The target is a response regulator transcription factor from Ferruginibacter.

Target sequence: MTTILIVDDEPDLLRMVSIALSLENFETLTAATKNQAVAILHHAIPDLIILDVNLSGHDGRDFCKELKSNTAFKHIPVLLYSADQQKLADFELCNADAVLAKPFDIWQLTATVKRLAIKVRLT

Starting nanobody binder, numbered sequentially along its chain: QVQLQESGGGLVQAGGSLRLSCAASGSSLSNKPMGWYRQAPGKQREFVAISNSMNSIYAGSVKGRFTISRDNAKNTVYLQMNSLEPEDTAVYYCNVHLGYTQYWGQGTQVTVSA

Here is the predicted structure of the unmutated complex.
């Protein structure tokens, strides 16, 4: 079972994304904060991380940089999303694997997750 | 306090159609995820469909036959159920999440005869 960690402090969006991914046979883990995400990473290594740039007083791009600098996590694909398109333009600075602008079509999100998760399974 | 009122259930022959309604009161639910779940006798409650203002998601067993829609001015969500099958027989429940609190309707019975 492919496991997706979703890090986002918007409970409505988390519910929609979790349902959509579960219907595509992904297992989901959710965190509303960076600290919750770190706590989960101590116990489970997901196959992909979905990460909101605006994360309750933290910048998801900084968290992405931290993940990509850590030997235990640097191989995990990171999908960033944000309503702020200027912040998404800088995604290469944090080595994110893909970006989506909010609002997004749920099909866009699931297609991107499948593409990134298939690449991980083949390597 | 949010209250949800389902209506539109009933008895229908296989191949027929029904339209369920769920009217919300007590708070505006514009853009909030609202959806439908169902529970057949002896089975656990299962997901049917959910919608917000932008996206609709369906369980595989109903995709292509059921359509969720909403009227934000009336604070109401609908479930159009076409090509009904006996396996669709269940109590249908409306649901909304506001933050971490769930609200459920009382349910409306749908019975599909062979």
């Amino acid at each position: 079972m492919t496991t997706i960690l979703i890090v986002d402090d918007e409970p409505d969006l988390l519910r929609m994304v979790s349902i959509a991914l579960s219907l595509e046979n992904f297992e989901t883990l959710t965190a509303a904060t960076k600290n919750q995400a770190v706590a989960i990473l101590h116990h489970a290594i997901p196959d992909l991380i979905i990460l909101d740039v605006n994360l309750s007083g933290h910048d998801g791009r900084d968290f992405c940089k931290e993940l990509k600098s850590n030997t235990a996590f640097k191989h995990i694909p990171v999908l960033l999303y944000s309503a702020d398109q200027q912040k998404l333009a800088d995604f290469e600075l944090c080595n994110a694997d893909a970006v989506l602008a909010k609002p997004f079509d749920i099909w866009q999100l699931t297609a991107t997750v499948k593409r990134l998760a298939i690449k991980v399974r083949l390597t | 306090q949010v209250q949800l009122q389902e209506s539109g259930g009933g008895l229908v022959q296989a191949g027929g159609s029904l339209r369920l309604s769920c009217a919300a009161s007590g708070s505006s639910l514009s853009n909030k995820p609202m959806g439908w779940y169902r529970q057949a006798p002896g089975k656990q409650r299962e997901f049917v469909a959910i919608s917000n203002s932008m996206n609709s998601i369906y369980a595989g067993s109903v995709k292509g036959r059921f359509t969720i829609s909403r009227d934000n001015a009336k604070n109401t969500v609908y479930l159009q159920m076409n090509s009904l099958e006996p396996e669709d027989t269940a109590v249908y429940y409306c649901n909304v999440h506001l933050g971490y609190t769930q609200y459920w309707g009382q349910g409306t019975q749908v019975t599909v005869s062979a």

The effects on binding described here, like the structures behind them, are predicted rather than measured.

## Trial 1: Tyr100Asn

The binder's Tyr100, in CDR3, rests against target Pro11. Is Tyr100Asn predicted to weaken or strengthen the binder's grip?

Result: Neither, the predicted grip is essentially unchanged, and the starting design stays. Asn100 makes no lasting target contact, and binder Ile57 loses touch with target Ile19. The packing on Pro11 seems dispensable.

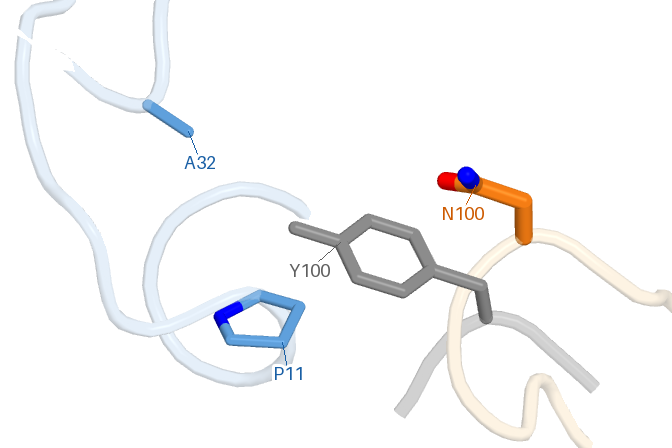
Tyr100Asn near target Pro11, with the old side chain gray, the new one orange and target residues blue. In every panel, a dashed line is a polar contact in that particular model; the text goes by what most predictions agree on, which may be fewer bonds.

## Trial 2: Ile50Tyr

Ile50, in CDR2, lies against target Met16 and Ile19. Does the Ile50Tyr variant enhance predicted binding?

Result: No, it greatly reduces it. No reliable binding pose emerges, possibly because the ring is too bulky to fit against the target helix.

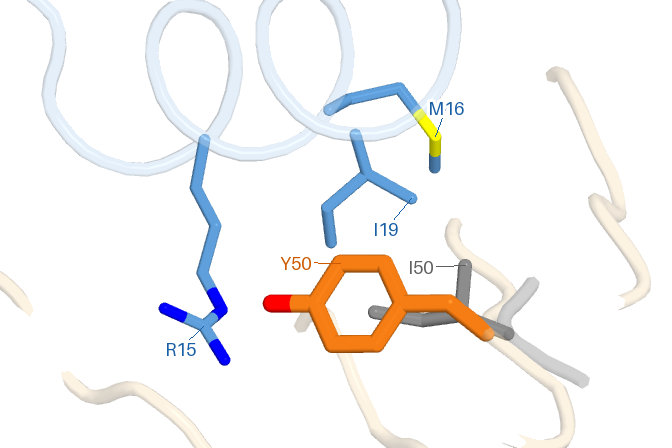
Ile50Tyr beside target Arg15, Met16 and Ile19.

## Trial 3: Ile57Trp/His97Arg/Tyr100Asn

CDR2's Ile57 touches target Met16, Ile19, Ala20 and Leu23. In CDR3, His97 hydrogen-bonds to target Arg15, and Tyr100 meets target Pro11. Which way does computed affinity move with Ile57Trp/His97Arg/Tyr100Asn?

Result: Steeply downward, with no dependable pose. Tyr100Asn alone is tolerated, so suspicion falls on tryptophan's bulk or on arginine repelling Arg15, though neither is isolated.

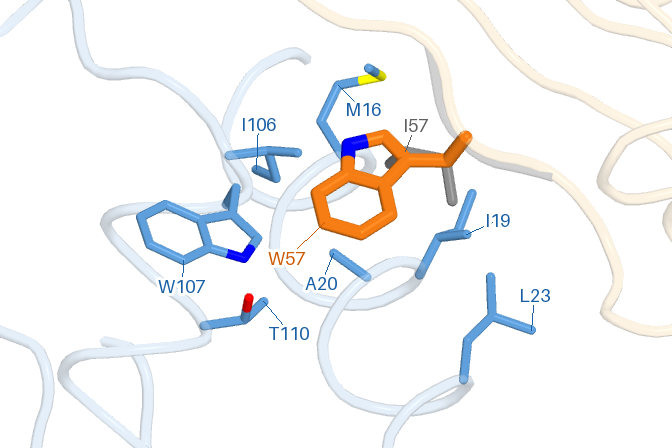
Ile57Trp overlaid on the earlier pose, near target Met16, Ile19, Ala20 and Leu23.

## Trial 4: Ile57Arg

The binder's Ile57 covers the target's nonpolar patch around Ile19 and Ala20. Is Ile57Arg expected to weaken or strengthen the grip?

Result: It greatly weakens the expected grip and leaves the pose uncertain. Burying a charge against this patch is probably costly.

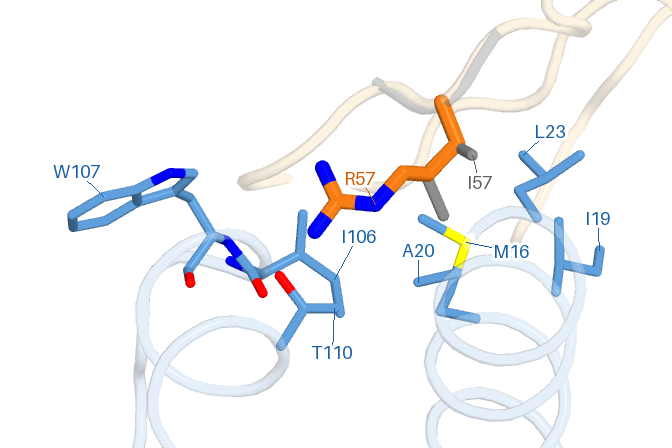
Ile57Arg overlaid on the earlier pose, near target Met16, Ile19, Ala20 and Leu23.

## Trial 5: Tyr100Phe

Tyr100Phe removes the hydroxyl from the binder ring that touches target Pro11. Does this variant enhance modelled binding?

Result: No, it sharply reduces it, and the binder cannot be placed reliably. Since asparagine is tolerated, this position may prefer a polar group, but the contacts do not explain the loss.

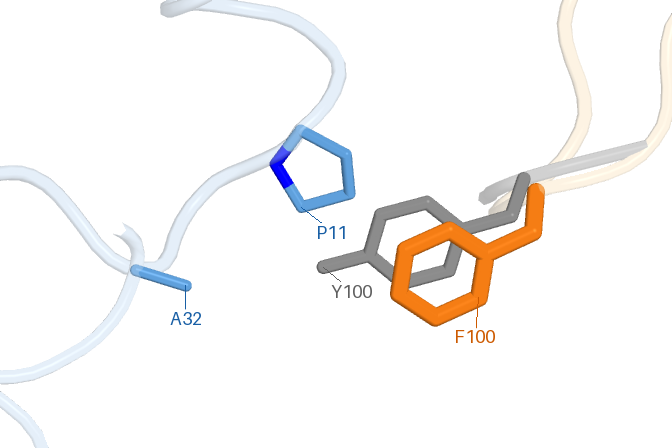
Tyr100Phe superimposed on the earlier pose, near target Pro11.

## Trial 6: Ile57Leu

Ile57Leu shifts the branch point of the binder side chain lying on target Met16, Ile19, Ala20 and Leu23. Which direction does predicted affinity move?

Result: Upward, making this the best design so far. Leu57 keeps Met16, Ile19 and Ala20 but lets go of Leu23. Its shape may simply sit more comfortably on the helix.

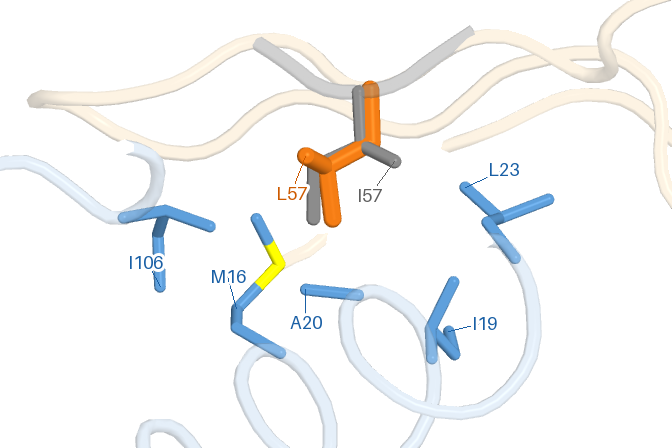
Ile57Leu among target Met16, Ile19, Ala20 and Leu23.

## Trial 7: Leu57Tyr

The binder's new Leu57 contacts target Met16, Ile19 and Ala20. Does Leu57Tyr weaken or strengthen the modelled grip?

Result: It weakens it severely, leaving no convincing pose. Together with the earlier replacements here, this suggests room for a medium aliphatic side chain but not a large ring.

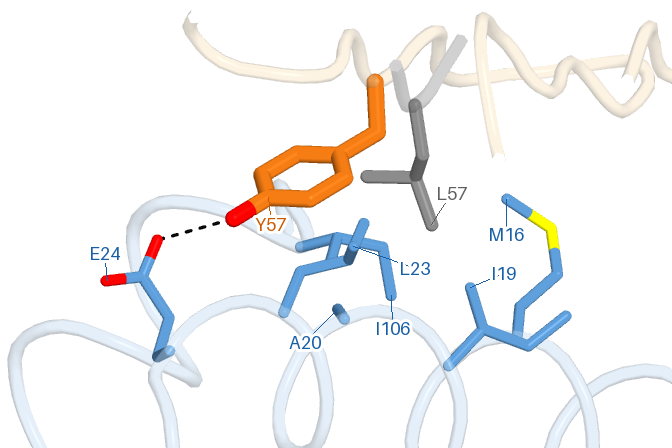
Leu57Tyr beside target Met16, Ile19, Ala20 and Leu23.

## Trial 8: Asn55Pro/Tyr58Ser/Gly99Pro

In CDR2, Asn55 touches target Ile106 and hydrogen-bonds to its backbone, while Tyr58 grazes target Leu23. CDR3's Gly99 brushes target Pro11 and Asp12. Does Asn55Pro/Tyr58Ser/Gly99Pro enhance predicted binding?

Result: No, it reduces it greatly, and the pose is unresolved. Proline cannot donate a hydrogen bond and might distort either loop, but no single replacement can be blamed.

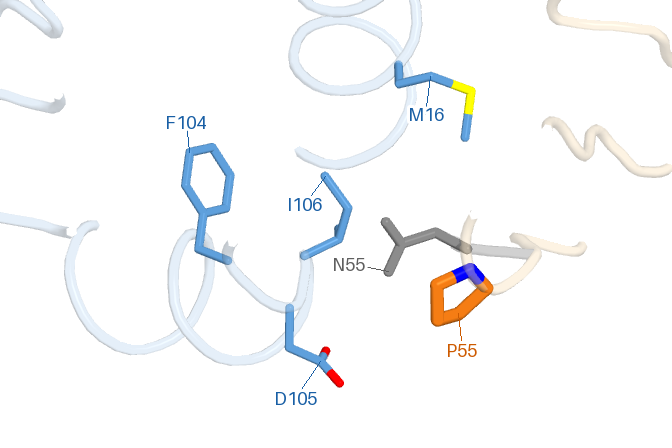
Asn55Pro overlaid on the earlier pose, near target Met16, Phe104, Asp105 and Ile106.

## Trial 9: His97Gln

The binder's His97 leans on target Arg15 and hydrogen-bonds to it. Where does computed affinity go with His97Gln?

Result: Upward, and Gln97 joins Leu57 in the best design so far. It lies against Arg15, without the hydrogen bond in this model. A flexible, neutral amide may accommodate arginine better, though the contacts alone do not account for the gain.

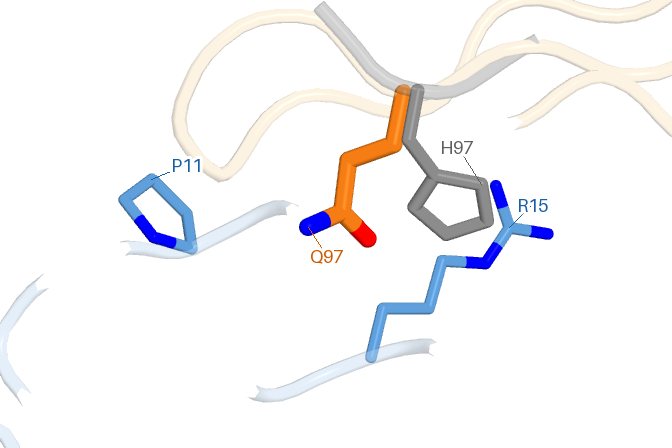
His97Gln beside target Pro11 and Arg15.

## Trial 10: Ile50Val/Met54Tyr/Asn95Leu

In CDR2, Ile50 now touches target Arg15, Met16 and Ile19, and Met54 meets target Pro103. CDR3's Asn95 hydrogen-bonds to Arg15. Does Ile50Val/Met54Tyr/Asn95Leu weaken or strengthen the predicted grip?

Result: It weakens it drastically, with no trustworthy pose. Thinner packing on the helix, crowding near Pro103 or a lost partner for Arg15 could each contribute.

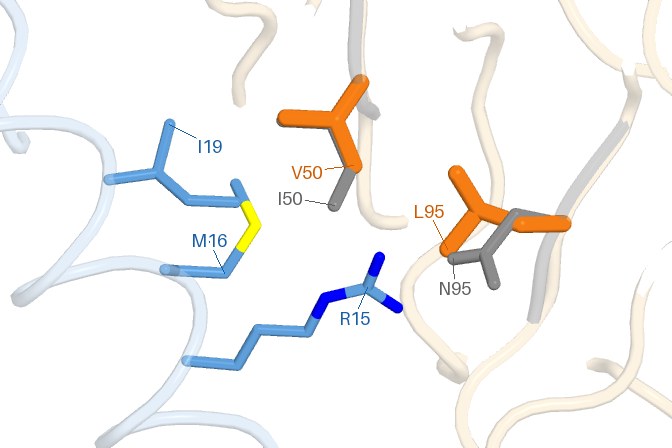
Ile50Val/Asn95Leu superimposed on the earlier pose, near target Arg15, Met16 and Ile19.

## Trial 11: Lys32Pro/Pro33Gly/Gly99Pro

In CDR1, Lys32 forms a salt bridge with target Asp12, and Pro33 sits on target Asp12 and Met16. Binder Gly99 skims target Pro11. Does Lys32Pro/Pro33Gly/Gly99Pro enhance computed binding?

Result: No, it reduces it by a wide margin, and no clear pose emerges. The replacements remove a charge and alter backbone flexibility, which may reshape both loops.

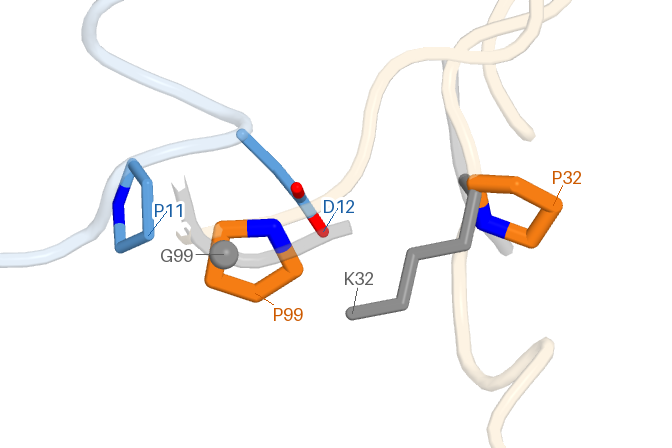
Lys32Pro/Gly99Pro overlaid on the earlier pose, near target Pro11 and Asp12.

## Trial 12: Pro33Leu/Asn52Tyr/Tyr100Asn

The binder's Pro33 touches target Asp12 and Met16, CDR2's Asn52 also touches Met16, and binder Tyr100 meets target Pro11. Which way does predicted affinity move with Pro33Leu/Asn52Tyr/Tyr100Asn?

Result: Upward, so all three enter the best design so far. Leu33 contacts target Asp12, Arg15 and Met16, and its backbone hydrogen-bonds to Asp12. Tyr52 covers target Asp12, Leu13 and Met16 and hydrogen-bonds to target Glu10.

Elsewhere, binder Met54 reaches target Asp105, while binder Asn55 gains Met16 and a hydrogen bond to the backbone of target Phe104. The binder loses its Lys32 salt bridge and some packing by Ile50 and Leu57. Broader coverage probably outweighs these losses, although the credit belongs to the replacements as a set.

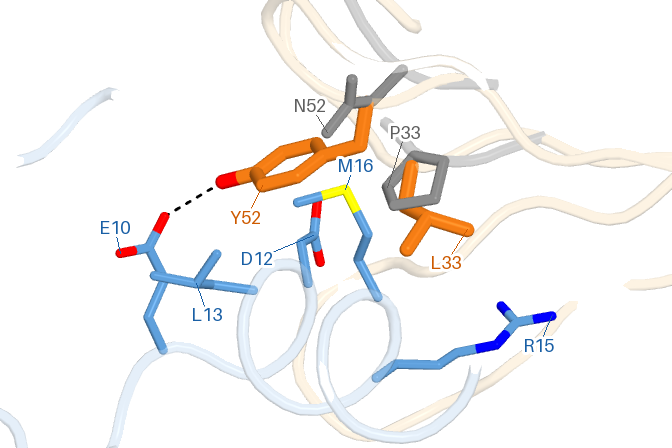
Pro33Leu/Asn52Tyr among target Glu10, Asp12, Leu13, Arg15 and Met16.

## Trial 13: Leu33Gln

The binder's Leu33 nestles against target Asp12, Arg15 and Met16. Does Leu33Gln weaken or strengthen the computed grip?

Result: It weakens it greatly. Gln33 hydrogen-bonds to Arg15 and the Asp12 backbone but leaves Met16. Binder Ile50 also loses its packing against target Ile19, as does binder Gln102 against Arg15. Polar bonds here apparently cannot make up for lost nonpolar contact.

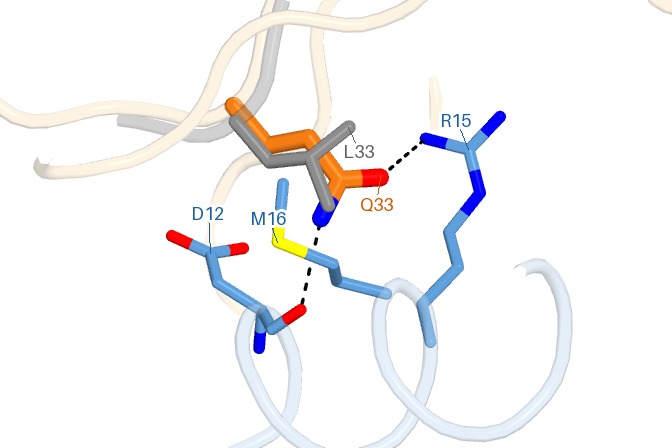
Leu33Gln beside target Asp12, Arg15 and Met16.

## Trial 14: Met54Ala/Asn55Arg/Ala59Gly

In CDR2, Met54 spans target Pro103, Phe104 and Asp105. Neighboring Asn55 touches target Met16 and Ile106 and bonds to the Phe104 and Ile106 backbones, while binder Ala59 grazes target Leu23. Does Met54Ala/Asn55Arg/Ala59Gly enhance predicted binding?

Result: No, it reduces it sharply. Ala54 has no stable contact, Arg55 keeps Met16 and Phe104 but loses Ile106, and Gly59 still grazes Leu23. Binder Leu57 also loses target Ile19 and Ile106. A looser hold around the target's loop is a likely cause.

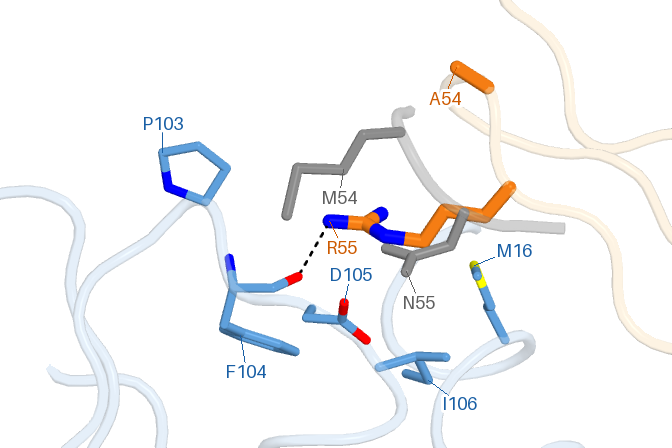
Met54Ala/Asn55Arg near target Met16, Pro103, Phe104, Asp105 and Ile106.

## Trial 15: Tyr52His

The binder's Tyr52 hydrogen-bonds to target Glu10 and covers target Asp12, Leu13 and Met16. Which direction does modelled affinity move with Tyr52His?

Result: Downward. His52 keeps Asp12 and Met16 but loses Glu10 and Leu13, probably because the smaller ring lacks tyrosine's reach.

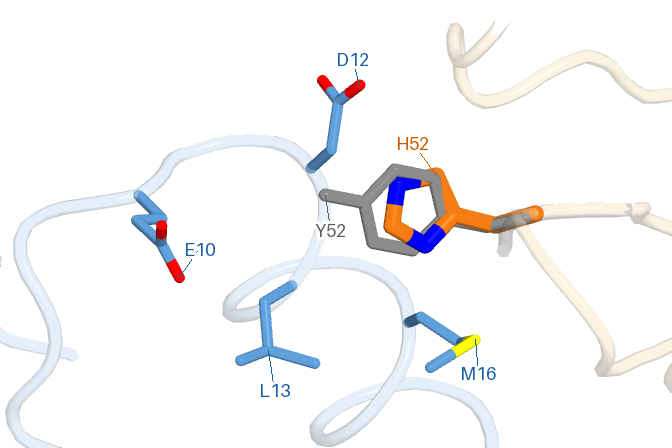
Tyr52His beside target Glu10, Asp12, Leu13 and Met16.

## Trial 16: Leu98Ile

Leu98, in CDR3, has no consistent contact with the target. Does Leu98Ile weaken or strengthen the predicted grip?

Result: Neither, it is about the same, and Leu98 stays. Ile98 makes no persistent contact either, which probably explains the indifference.

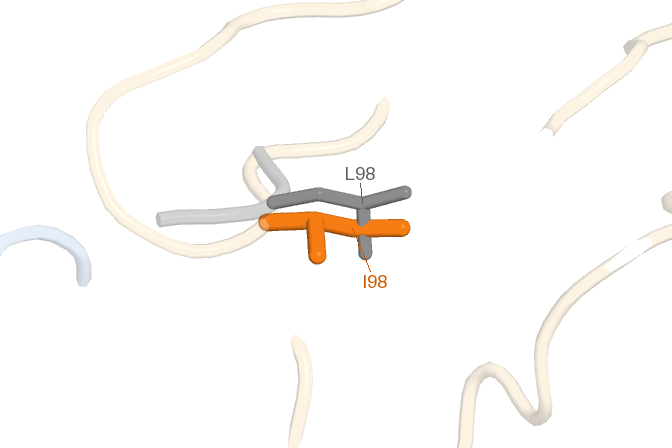
Leu98Ile, with no target residue near enough to show.

## What the target wants

The best design overall carries Pro33Leu/Asn52Tyr/Ile57Leu/His97Gln/Tyr100Asn. It is predicted to bind far better than the starting design, with moderate confidence in the modelled interface.

Final sequence: QVQLQESGGGLVQAGGSLRLSCAASGSSLSNKLMGWYRQAPGKQREFVAISYSMNSLYAGSVKGRFTISRDNAKNTVYLQMNSLEPEDTAVYYCNVQLGNTQYWGQGTQVTVSA

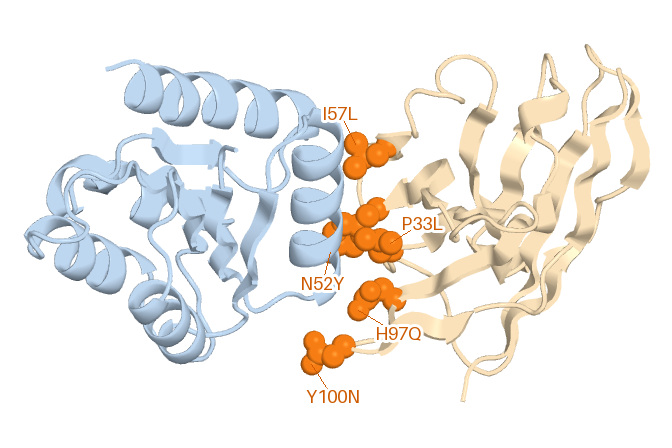
The final complex, with the target pale blue, the binder pale orange and the side chains that differ from the start as orange spheres.

The predictions favor nonpolar cover for the target helix bearing Met16, Ile19, Ala20 and Leu23. The binder supplies it through medium aliphatic side chains at 33, 50 and 57, alongside framework Phe47. At binder position 52 they favor tyrosine, long enough to reach target Leu13 and Glu10.

Around this core, they favor neutral hydrogen-bonding partners for target Arg15, which in the final model are binder Tyr37, Asn95, Gln97 and Gln102. The target stretch from Pro103 to Ile106 appears suited to a long nonpolar side chain at binder position 54 and a small amide at 55 that bonds to its backbone.

On the binder, the predictions disfavor tyrosine at 50 or 57, arginine at 57, glutamine at 33, histidine at 52 and phenylalanine at 100. Combinations that put new prolines into the loops, or that replace Met54 along with other interface residues, also fare poorly.